Side-chain replacements in a minibinder against a DUF4252 protein

The target is a DUF4252 domain-containing protein from Bacteroidales.

Target sequence: MKAKYVVLVIVCLLFSQAGRAQTNDQLFEKYADMDNVTSVYISKAMFQMMPVAETAGLSLMNMKGKVESLQVLNTERMDLVPQMRNEFSKLIKNSHSELMRVRDGKTKATFYANMQGETVKDLLMLADTDSTFTVIQLVGNFTLQDIQEITQEFEK

Starting binder: DEDEEKKEKLKEFKKFYDKVAKKDLKILLKEVIKLIKDDDENLEEAIALIIMFMLFAPPEALEKAKDDD

Predicted starting complex, target first:
Amino acid sequence: MKAKYVVLVIVCLLFSQAGRAQTNDQLFEKYADMDNVTSVYISKAMFQMMPVAETAGLSLMNMKGKVESLQVLNTERMDLVPQMRNEFSKLIKNSHSELMRVRDGKTKATFYANMQGETVKDLLMLADTDSTFTVIQLVGNFTLQDIQEITQEFEK
Amino acid sequence: DEDEEKKEKLKEFKKFYDKVAKKDLKILLKEVIKLIKDDDENLEEAIALIIMFMLFAPPEALEKAKDDD
């Protein structure tokens, strides 16, 4: 019933203890407080308490120790989009490499990764539709092999 | 058997992903956001869908980016 409030409480507690991902978290928090912006934050502790891997299948059980957090922003306030895109793009340019652009009509999505060696620490997507803008960040500790194993299991 | 049910659920998820993701990224994003906003039901499935969405898109792109550098 109160999952939104549990997520908000967890975010506050984690901010007081997690100091290394400050810039991206600051942007998410800035926009999360605005009207008509939908936000979600799922912490590592929440992932470990939820049977997501069992519900979604065995593939996600292999990932349970490798996900740190998931954050989502979505807004239909198109007046915010230029500022949001500009601020997130500046952060991405300093820390992430562009991986892929997908365009299908008016929908555009760009995926970025912060890689340290062979490990992906952070996957971030910026997506536009004709009426929304969405940012999704999946923070973790994945190798390319981890990702390939999961996707190959699904393609069988 | 529980393994059979898990395989069936994975197959059903793959059908949804193939049907939606390959047809229209806008529809997929809307469904993901709708599932997130509906926090009383299917939260665990919504999280799984988002994670799979984020993981399915980049693997070929990650390999390509590594080669280009």

All structures here are computer models, and their effects on binding are predicted, not measured.

Problem: The first template is the starting binder, which has no reliable pose and so no assignable contacts. Which way does predicted affinity move with the binder replacements Leu25Tyr/Met52Leu/Asp67Ile?

Solution: Upward, and this mutant becomes the template. Tyr25 rests on target Met100 and Val102, while Leu52 and Ile67 find no steady partner. The aromatic ring may help anchor the binder, but its contribution is not isolated.

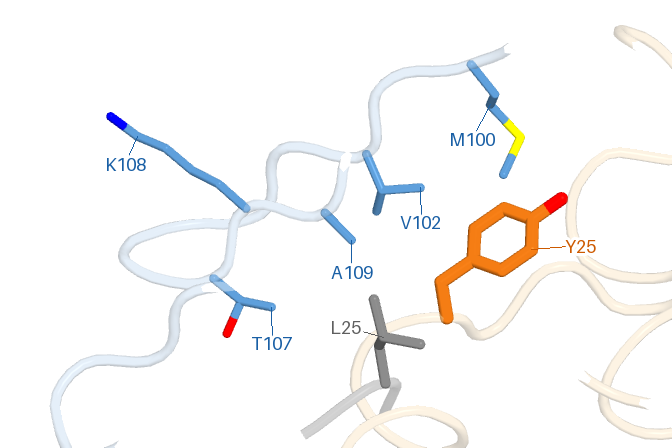
Leu25Tyr near target Met100 and Val102, with the old side chain gray, the new one orange and target residues blue. In every panel, a dashed line is a polar contact in that particular model; some don't hold up in repeat predictions, and the text doesn't count them.

Problem: Binder Glu44 touches target Met50, Leu55 meets Leu138, Phe142 and Ile147, and Ala61 meets Leu99. What happens to binding with Glu44Asp/Leu55Lys/Ala61Lys?

Solution: It likely falls sharply. No dependable pose remains, possibly because the lysines bring charge into nonpolar sites.

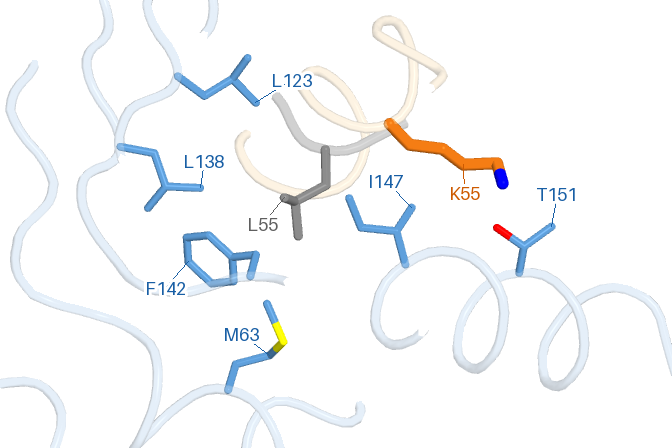
Leu55Lys, overlaid on the template's pose, beside target Leu138, Phe142 and Ile147.

Problem: Binder Lys14 lies against target Phe154, Ile33 grazes Asn74, Thr129, Thr132 and Thr134, and Ala61 touches Leu99. Does Lys14Leu/Ile33Ser/Ala61Trp reduce predicted affinity?

Solution: Yes, greatly, and the pose becomes uncertain. Position 61 may lack room for either tryptophan or lysine, though neither is tested alone.

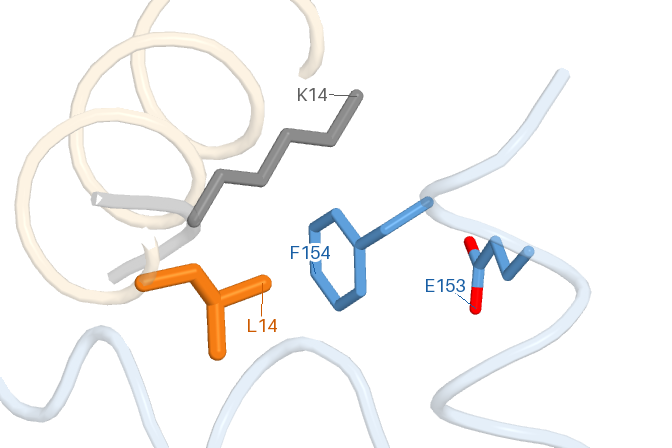
Lys14Leu beside target Glu153 and Phe154.

Problem: In which direction does modelled affinity move with Leu55Asn alone, at the binder position facing target Leu138, Phe142 and Ile147?

Solution: Downward, with no trustworthy pose. Asparagine is close to leucine in size but polar. Together with the lysine mutant, this suggests that the patch needs a hydrophobic partner.

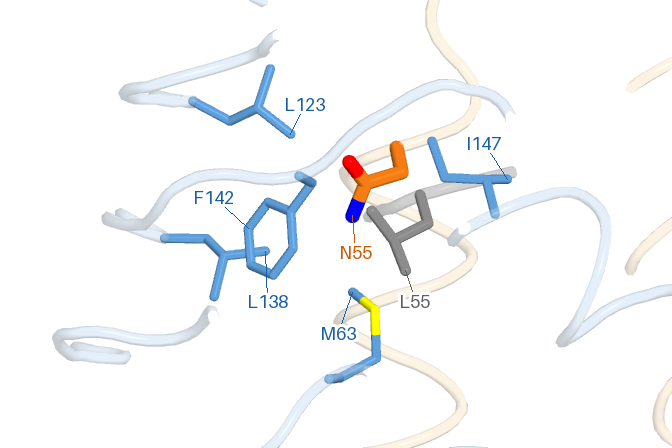
Leu55Asn near target Leu138, Phe142 and Ile147.

Problem: Binder Met54 nestles against target strand residues Leu123, Leu124, Met125 and Ile136. What becomes of binding with Met54Phe?

Solution: It likely drops a long way, and the model settles on no pose. Both side chains are hydrophobic, so shape probably matters: flexible methionine can fit where a rigid ring cannot.

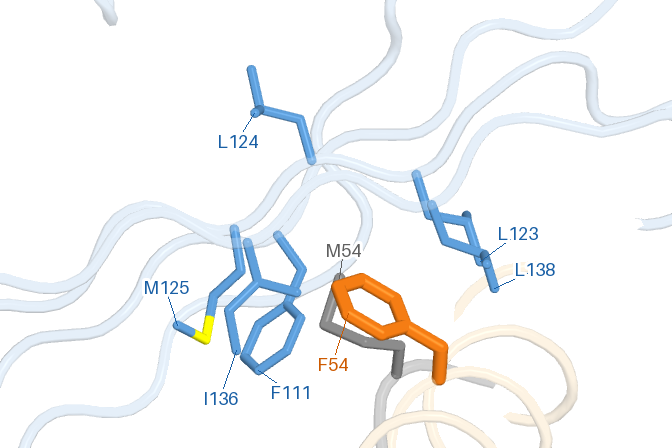
Met54Phe among target Leu123, Leu124, Met125 and Ile136.

Problem: Binder Lys6, in the first helix, has no steady target contact. Does Lys6Arg lower predicted affinity?

Solution: No, it leaves it about as is, and the replacement is not kept. Arg6 reaches target Glu54, and binder Lys26 gains a salt bridge to Asp104. Binder Phe56 and Leu62 lose target Thr151 and Leu144, respectively, perhaps cancelling the gains.

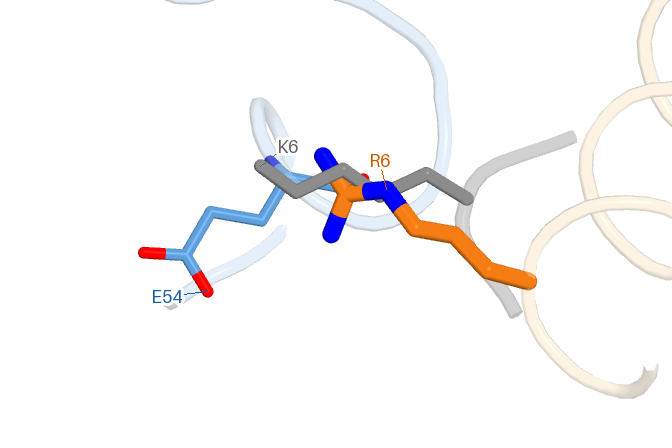
Lys6Arg beside target Glu54, with the old binder overlaid on the new pose.

Problem: Binder Ile50 sits against target Leu70 and Ile136, while Lys6 has no regular partner. Where does computed affinity go with Lys6Arg/Ile50Lys?

Solution: Far downward, and the pose is no longer reliable. Since Lys6Arg alone is neutral, the likely cause is the charge at position 50, between aliphatic side chains.

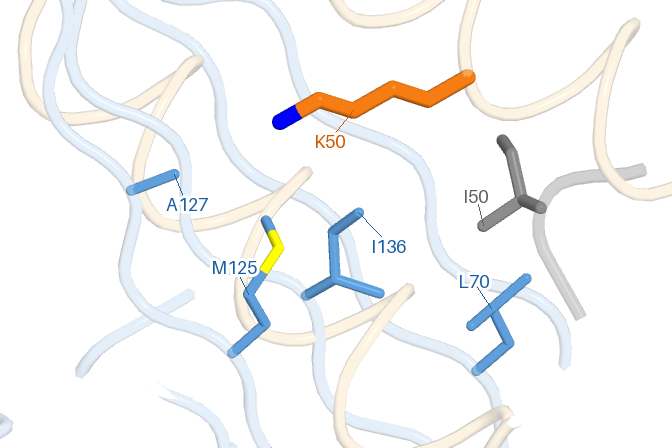
Ile50Lys, overlaid on the template's pose, near target Leu70 and Ile136.

Problem: Binder Leu29, in the second helix, contacts target Met125 and Ala127. What happens to binding when Leu29Arg joins the replacement at the unengaged Lys6, giving Lys6Arg/Leu29Arg?

Solution: It likely declines steeply, leaving no clear pose. Again Lys6Arg is the unlikely culprit, and a long, charged arginine seems ill suited to this nonpolar strand surface.

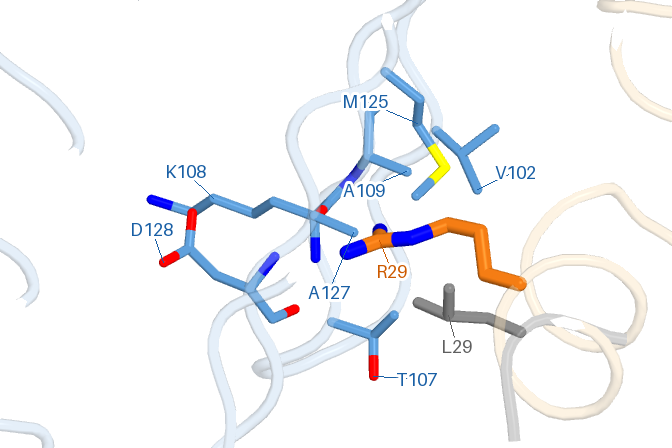
Leu29Arg, overlaid on the template's pose, near target Met125 and Ala127.

Problem: Binder Pro59, in the third helix, makes no lasting target contact. Does Pro59Lys weaken predicted binding?

Solution: No, it strengthens it greatly, and this mutant becomes the template. Lys59 lies along target Ile147. Binder Leu62 trades target Leu144 for Val120, and Pro58 leaves Met100. Lysine's hydrocarbon stem can pack while its charge stays exposed, and removing proline may also relax the helix.

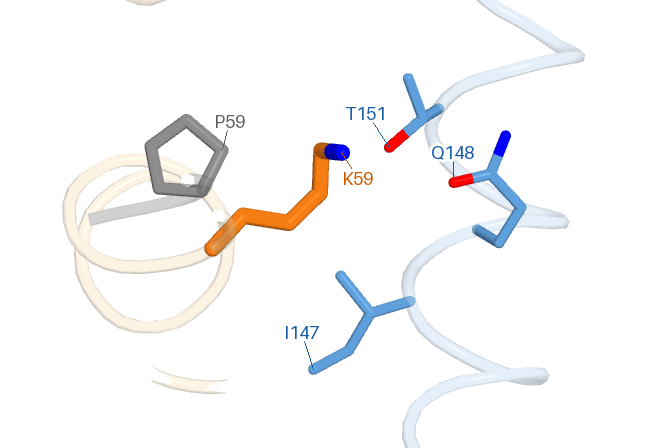
Pro59Lys beside target Ile147, Gln148 and Thr151.

Problem: Binder Leu43 has no steady partner, while Met54 contacts target Leu123, Leu124, Met125 and Ile136. Which way does expected affinity move with Leu43Glu/Met54Pro?

Solution: Steeply downward. Glu43 is also unengaged, and Pro54 retains only Ile136, which binder Ile50 loses. Binder Lys6 gains a salt bridge to target Glu54, and Ile51 reaches Leu70. These probably cannot offset a proline that underfills methionine's site and strains the helix.

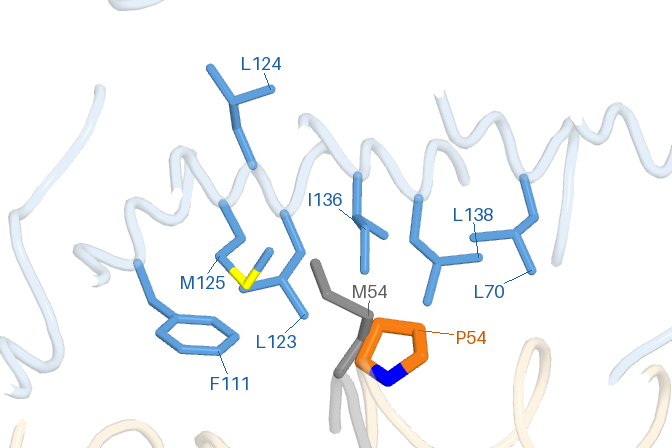
Met54Pro near target Leu123, Met125 and Ile136.

Problem: Binder Leu62 touches target Leu99, Met115 and Val120. How does binding respond to Leu62Glu?

Solution: It likely goes down. Glu62 leaves that cluster for Leu144. Binder Pro58 and Lys59 gain contacts, but Tyr17 loses target Thr151, and Phe56 loses Ile147 and Ile150. A carboxylate presumably suits the greasy cluster poorly and shifts the neighboring packing.

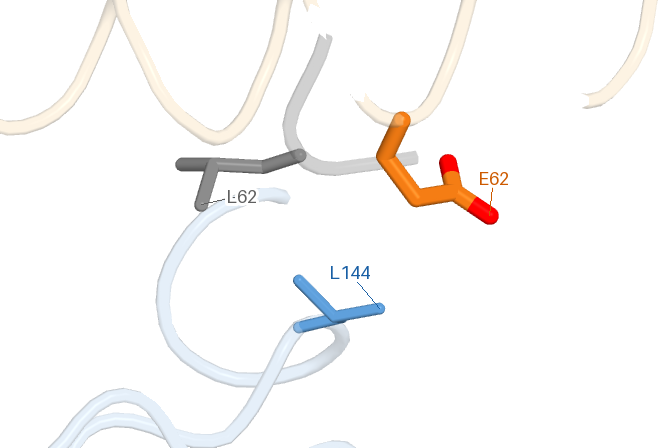
Leu62Glu beside target Leu144, with the old binder overlaid on the new pose.

Problem: Binder Tyr17 covers target Thr151, Phe154 and Glu155, and hydrogen-bonds to Glu155. Does Tyr17Glu reduce modelled affinity?

Solution: Yes, it does. Glu17 keeps only Phe154, while binder Lys14 loses Phe154 and Phe56 loses Ile147. Binder Lys59 gains a hydrogen bond to Thr151 and a salt bridge to Glu155, apparently too little to replace the ring's broad packing and its hydroxyl.

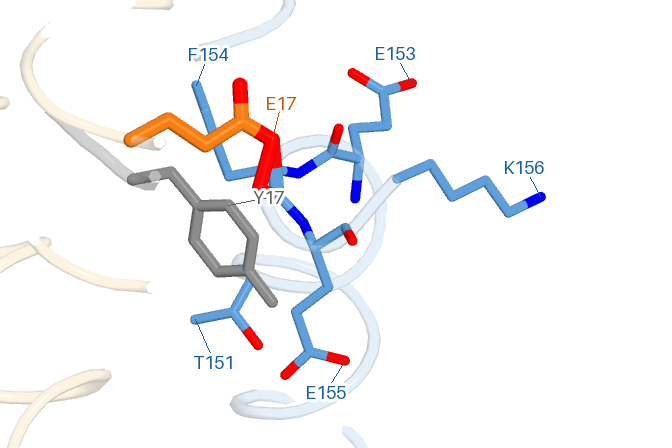
Tyr17Glu near target Thr151, Phe154 and Glu155.

Problem: Binder Val32 only brushes target Ile136, whereas Met54 packs against it and Leu123, Leu124 and Met125. Where does predicted affinity go with Val32Met/Met54Gly?

Solution: Far downward, without a credible pose. Glycine would leave methionine's site empty and loosen the helix. That fits the other position 54 mutants, although Val32Met may contribute.

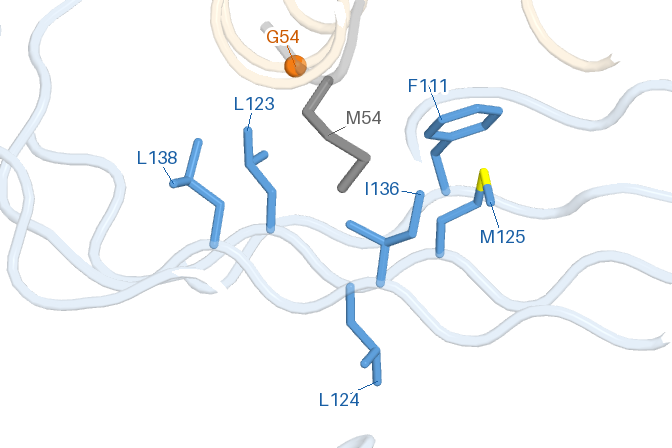
Met54Gly near target Leu123, Met125 and Ile136.

Problem: Binder Asp39, in a loop, grazes target Lys2, and Ala57 touches Phe111. What happens to binding with Asp39Pro/Ala57Val?

Solution: It likely goes up, and this mutant becomes the template. Val57 spans target Phe111 and Met100, Pro39 has no steady partner, and binder Lys59 now packs against and hydrogen-bonds to Gln148. Valine may fill spare space and proline may stiffen the loop, but their effects cannot be separated.

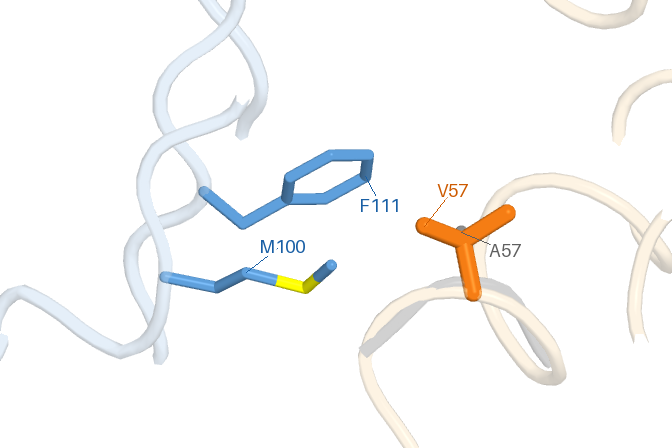
Ala57Val beside target Met100 and Phe111.

Problem: Binder Ile50 contacts target Leu70 and Ile136, and Ile51 contacts Phe47 and Leu138. Does Ile50Gln/Ile51Glu lower computed affinity?

Solution: Yes, severely, and no convincing pose emerges. As with Ile50Lys, burying polar groups against this hydrophobic surface is the probable cost.

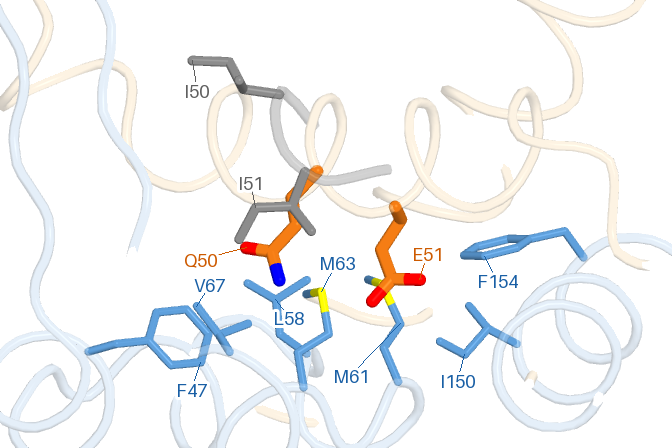
Ile50Gln/Ile51Glu, overlaid on the template's pose, near target Phe47, Leu58 and Met63.

Problem: Binder Glu2 has no steady contact, Leu29 meets target Met125 and Ala127, and Phe53 meets Phe111 and Met125. Which way does predicted affinity move with Glu2Leu/Leu29Ile/Phe53Leu?

Solution: Downward. Leu2 remains unengaged, Ile29 shifts to Val102 and Phe111, and Leu53 only skims phenylalanine's partners. Binder Ile36 and Lys37 gain contacts, but Tyr17 gives up target Thr151 and Glu155 for a hydrogen bond to the Ala56 backbone. The altered shapes may reseat the binder, though no single replacement can be blamed.

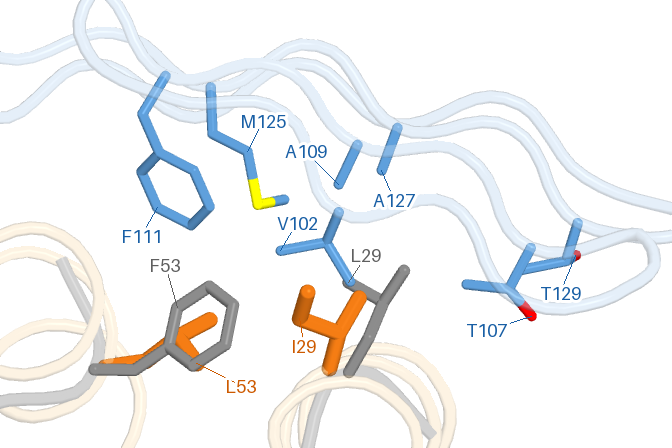
Leu29Ile/Phe53Leu near target Val102, Phe111, Met125 and Ala127.

The best design is the last template, Leu25Tyr/Asp39Pro/Met52Leu/Ala57Val/Pro59Lys/Asp67Ile. It has a confidently modelled interface and is predicted to bind far better than the starting binder.

Final binder: DEDEEKKEKLKEFKKFYDKVAKKDYKILLKEVIKLIKDPDENLEEAIALIILFMLFVPKEALEKAKIDD

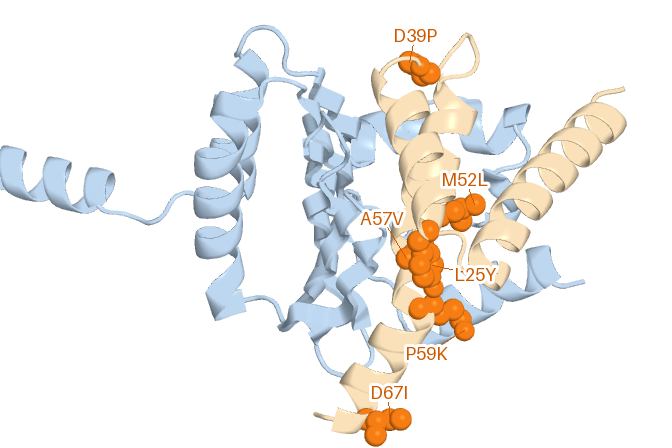
The final complex, with the target pale blue, the binder pale orange and side chains that differ from the start as orange spheres.

The predictions favor a closely fitted hydrophobic face on the binder's third helix. Methionine suits position 54, against target Leu123, Met125 and Ile136, and leucine suits both 55, against Leu138, Phe142 and Ile147, and 62, against Leu99, Met115 and Val120. Combined replacements give less direct support for Ile50, Ile51, Phe53, Val57 and a small residue at 61.

Around this core, the models favor binder Leu29 against target Met125, Tyr17 against Phe154 and Glu155, and lysine over proline at 59, beside Ile147 and Gln148. Tyr25 over target Met100 and Val102 is also worth keeping. They disfavor polar or charged groups in the core and a ring, proline or glycine at 54, and new salt bridges do not appear to repay lost packing.